# Mutating a nanobody against a DUF1273 protein

The target was a DUF1273 domain-containing protein from an unclassified Pseudoflavonifractor.

Target sequence: MSDFSSVESKVEQLISTLLTHHQHVDFLVGRNGDFDLLVTAAIKRWQSQTHSDACSLIWMLPYPTAELQTHLFDFEAYYDDIEVCQTAAQAHPKQAFQIRNREMVERSNLVVFYVAHSHGGAYQTLCYARKRGKALVNLAFPE

Starting nanobody, numbered sequentially: QVQLQESGGGLVQPGGSLRLSCAASGTTETPLLMGWYRQAPGKERELVASIFGYSNTDYAESVEGRFTISRDNVKNTLYLQMNSLKPEDTAMYYCRDEITLSWGQGTQVTVSS

Nothing was measured: every structure and effect on binding was a computed prediction.

## 1. F52H

The binder's Phe52, in CDR2, lay against target Lys10, Leu14, Val137 and Leu139. Compared with the starting design, F52H was predicted to bind worse and was dropped. Histidine kept only Val137 of these and reached target Glu143, while framework contacts shifted. This largely nonpolar patch probably suited a polar ring less well.

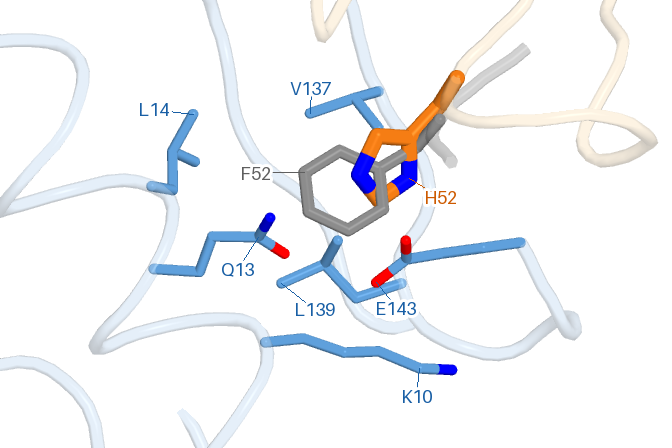
F52H, old side chain gray and new orange, with target residues including Lys10, Leu14, Val137 and Glu143 in blue. In every panel, a dashed line is a polar contact in that particular model; some don't hold up in repeat predictions, and the text doesn't count them.

## 2. L32I+S50R+Y59R+E98I

The binder's Leu32 touched target Gln13, Leu14 and Thr17, and its Glu98 touched Ala135. Its Ser50 hydrogen-bonded to the target's Leu136 backbone, and its Tyr59 backbone to Arg130. Predicted affinity fell sharply, and the variant was discarded. It could not be placed reliably, so contacts offered no explanation.

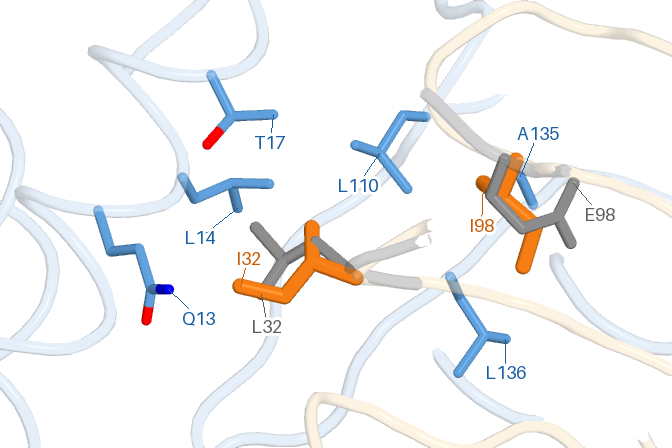
L32I and E98I overlaid on the earlier pose, with target Gln13, Leu14, Thr17 and Ala135.

## 3. L32D+S50G+N56H+T100N

Besides Leu32 and Ser50, this variant changed the binder's Asn56, hydrogen-bonded to target Lys10, and Thr100, which rested against target His21. With these mutations applied, predicted binding went far down, and none was kept.

Asp32 hydrogen-bonded to target Gln13 but lost leucine's packing, and Gly50 made no lasting contact. His56 lay against target Lys10 and Leu139, while Asn100 only grazed His21. Losing nonpolar packing and the serine hydroxyl may both have mattered.

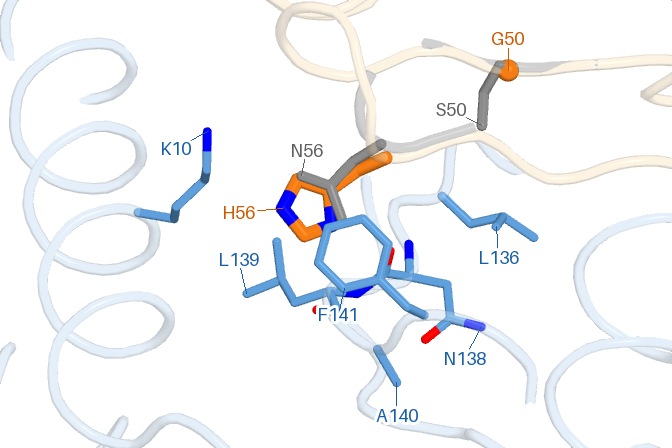
N56H and S50G with target Lys10, Leu136 and Leu139.

## 4. F52D+N56V+I99W+T100N

The binder's Phe52, Asn56 and Thr100 changed along with Ile99, a CDR3 residue nestled against target Thr17, Leu18 and His21. Carrying these mutations, the binder was severely impaired in predicted binding, so the starting design stayed. No dependable pose emerged. A charge at 52 or extra bulk at 99 could have disrupted packing, but neither was isolated.

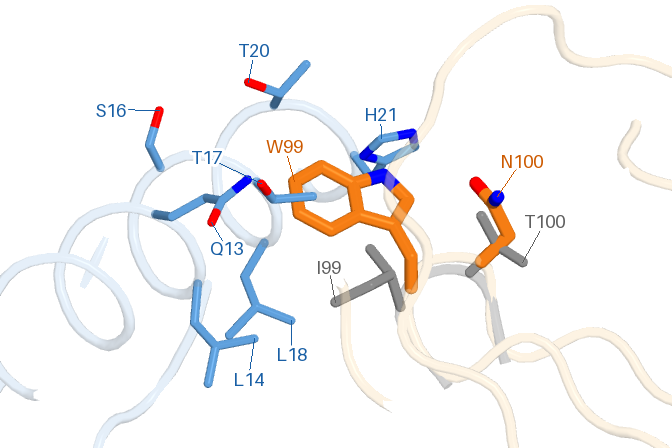
I99W and T100N overlaid on the earlier pose, with target Thr17, Leu18 and His21.

## 5. T30N

Thr30, in the binder's CDR1, had no stable contact with the target. Predicted affinity after T30N stood below that of the best design so far, and threonine stayed. Asparagine made no stable contact either, leaving the loss unexplained.

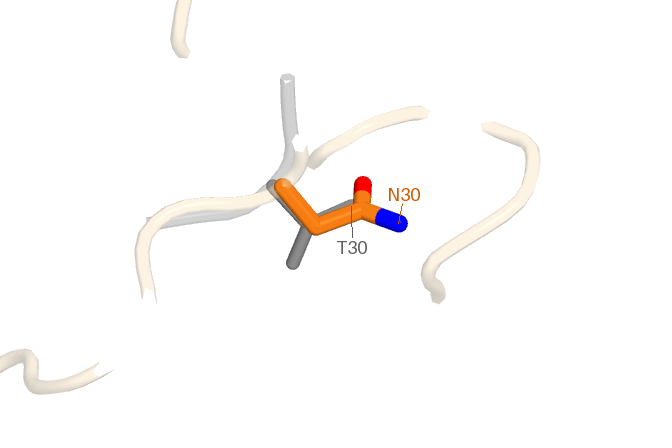
T30N, with no target residue close enough to draw.

## 6. L32V+L33R+S50A+Y59T

The binder's Leu33, in CDR1, touched target Leu110 and Val137, and was replaced together with Leu32, Ser50 and Tyr59. Against the best design so far, the variant was predicted to be far worse and was rejected. Its placement was uncertain. Arginine facing nonpolar residues was one plausible cause, and removal of the Ser50 hydroxyl another.

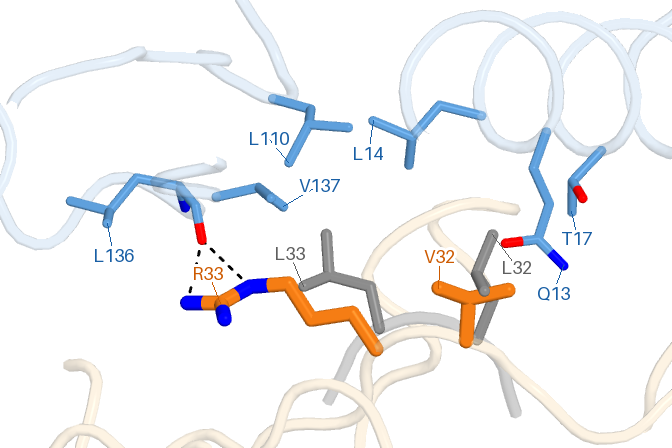
L33R and L32V with target Leu14, Thr17, Leu110 and Val137.

## 7. I99R

Here the binder's Ile99 changed alone. Its side chain met target Thr17, Leu18 and His21, and its backbone hydrogen-bonded to His22. The prediction flagged a large drop in affinity, so isoleucine stayed. No reliable complex was obtained, but a long, charged side chain probably could not replace compact hydrophobic packing against this helix.

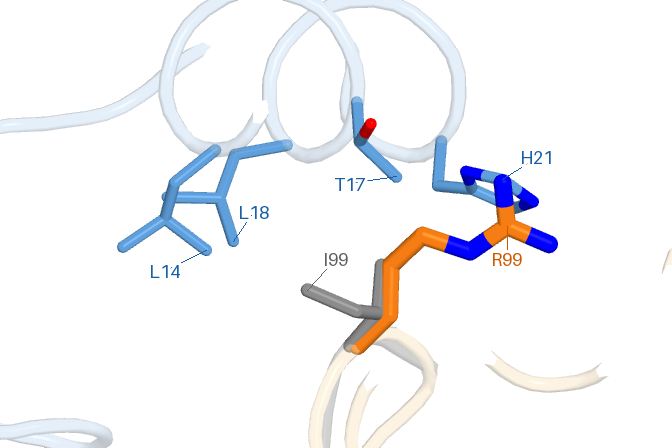
I99R overlaid on the earlier pose, with target Leu14, Thr17, Leu18 and His21.

## 8. S55D+L101I

The binder's Ser55, in CDR2, had no persistent partner, while Leu101, in CDR3, touched target Asn109. When both were mutated, predicted binding went up, and this became the best design so far.

Asp55 formed a salt bridge with target Lys10 and leaned against Phe141, which binder Asn56 now also reached. Ile101 only brushed target His22, and framework hydrogen bonds to target Ala135 and Tyr123 were lost. The added CDR2 contacts may have outweighed those losses, although neither mutation was tried alone.

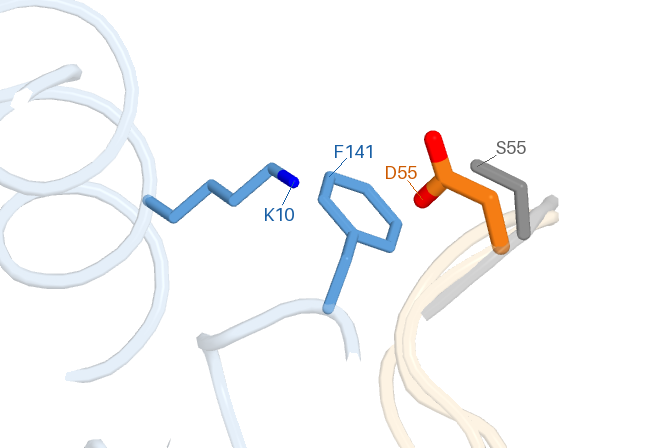
S55D with target Lys10 and Phe141.

## 9. L33V

The binder's Leu33 had sat against target Leu110 and Val137. Carrying L33V, the binder improved in predicted binding over the best design so far, and the mutation was kept. Valine retained only the Val137 contact. A shorter nonpolar side chain may have fitted more easily beside the target's strand, though contacts alone did not explain the gain.

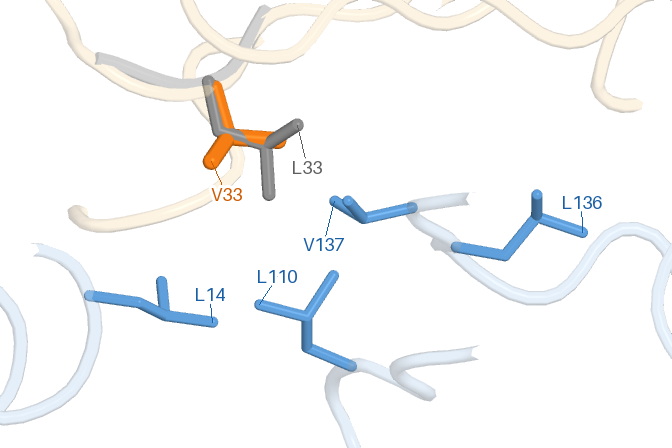
L33V with target Leu110 and Val137.

## 10. T30P

The binder's Thr30 still had no regular target partner. Predicted affinity after T30P stood about level with that of the best design so far, which was retained. Proline also stayed off the target, and the loop apparently tolerated its rigidity.

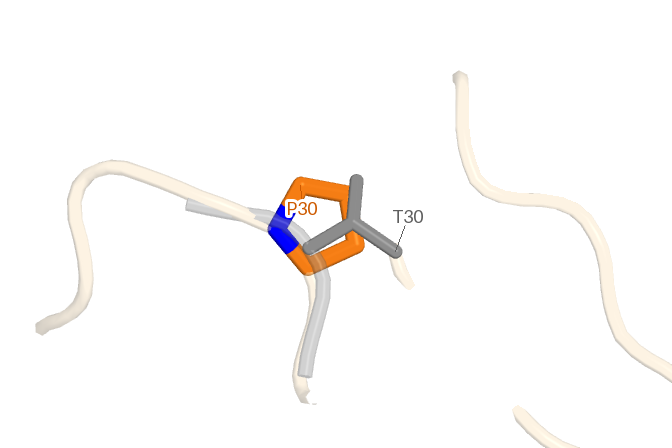
T30P, with no target residue within drawing range.

## 11. Y54K

Tyr54, in the binder's CDR2, made no sustained target contact. Y54K was predicted to be roughly equivalent to the best design so far and was not adopted. Lysine found no partner, and the salt bridge from binder Asp55 to target Lys10 disappeared, suggesting that this bridge was not essential.

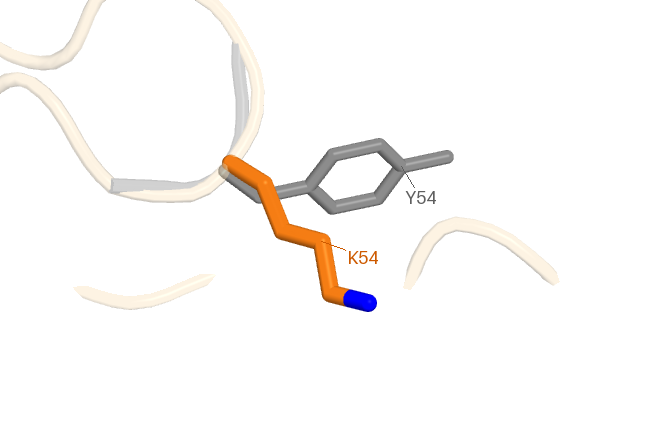
Y54K, with no target residue near enough to show.

## 12. T30P+G53D+E98D+I101L

The binder's Thr30 and Gly53 had no lasting contacts, while Glu98 touched target Ala135 and Ile101 now grazed target Asn109. Predicted affinity rose, and the whole set was carried forward.

Pro30 and Asp53 did not engage the target, Asp98 kept the Ala135 contact, and the restored Leu101 settled against Asn109. In the framework, Tyr37 gained contact with target Gly133, and Leu47 shifted from Gly133 to target Arg130, adding a backbone hydrogen bond. Binder Phe52 lost target Leu139. The binder may have seated better overall, but no single mutation could be credited.

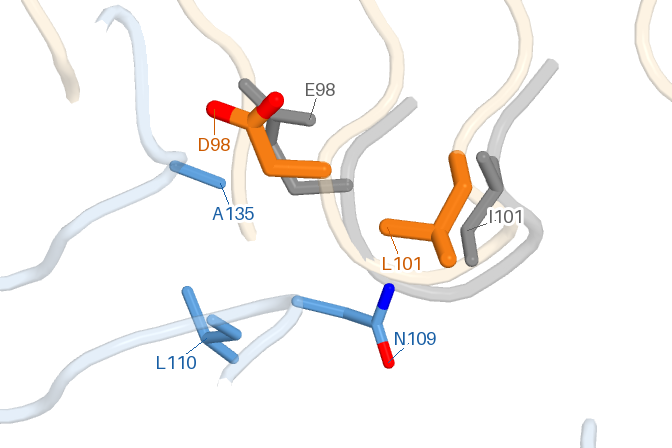
E98D and I101L with target Asn109, Leu110 and Ala135.

## 13. F52L

The binder's Phe52 now touched target Lys10, Leu14 and Val137. With F52L applied, predicted binding stayed about flat, and phenylalanine was retained. Leucine held Lys10 and Val137 but lost Leu14. Set beside the histidine result, this suggested that hydrophobicity mattered more here than a ring.

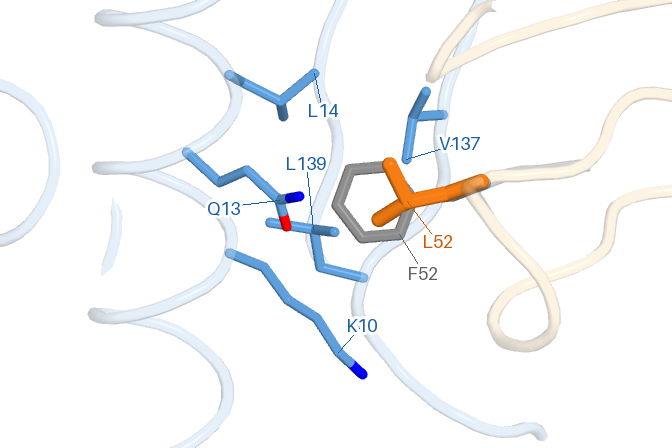
F52L with target Lys10, Leu14 and Val137.

## 14. S50R

Ser50, in the binder's CDR2, hydrogen-bonded to the target's Leu136 backbone. Carrying S50R, the binder was greatly impaired in predicted binding, so serine stayed. The binder took a different pose, where Arg50 touched target Phe4 and formed a salt bridge with Glu8, but lay near the like charge of the target's Arg45. Arginine probably could not fit where serine had approached the strand so closely.

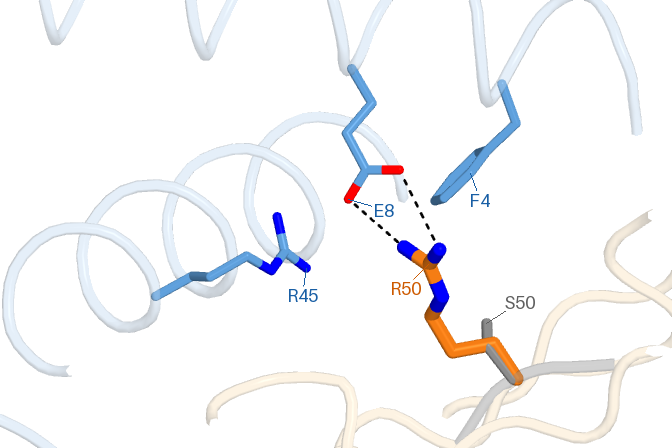
S50R with target Phe4, Glu8 and Arg45, the old binder overlaid on the new pose.

## 15. L101M

The binder's Leu101 rested against target Asn109. Predicted affinity after L101M was about level with that of the best design so far, and leucine stayed. Methionine made the same contact, and binder Phe52 regained target Leu139. Either nonpolar side chain seemed adequate.

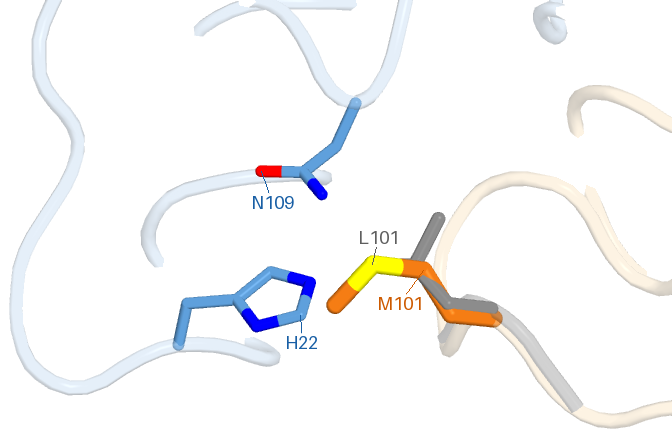
L101M with target His22 and Asn109.

## The resulting design

The overall best was variant 12, carrying T30P+L33V+G53D+S55D+E98D relative to the start. It was predicted to bind far better than the starting nanobody, with a confidently modelled interface.

Final sequence: QVQLQESGGGLVQPGGSLRLSCAASGTTEPPLVMGWYRQAPGKERELVASIFDYDNTDYAESVEGRFTISRDNVKNTLYLQMNSLKPEDTAMYYCRDDITLSWGQGTQVTVSS

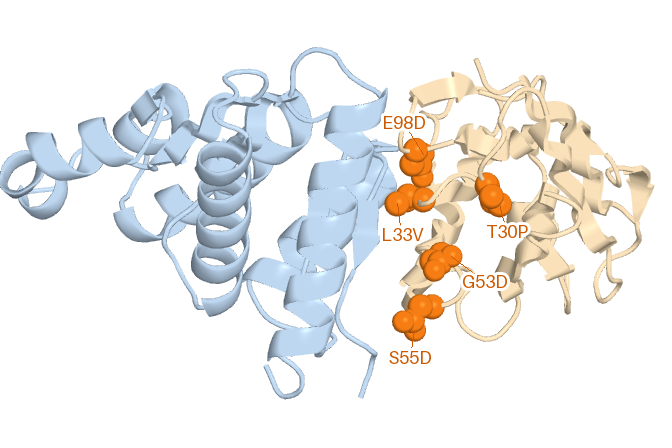
The final complex, target pale blue and binder pale orange, with side chains that differ from the start as orange spheres.

## What the predictions favored

The predictions favored nonpolar binder residues against the target's helix and strand: Leu32 and Ile99 around target Thr17, a compact valine at 33 against Val137, and phenylalanine or leucine at 52. Leucine or methionine served at 101. Leu32 was never changed alone, so its role was less certain.

Among polar residues, they favored a small hydrogen-bonding serine at 50, facing the target's Leu136 backbone. The best design also paired acidic binder residues with basic target ones: Asp55 with Lys10, Asp58 with Arg130, Glu46 with Lys131 and Glu44 with Arg132. None of those acidic positions was mutated alone.

The predictions argued most strongly against arginine at binder positions 50 or 99, and also against histidine at 52 and asparagine at 30.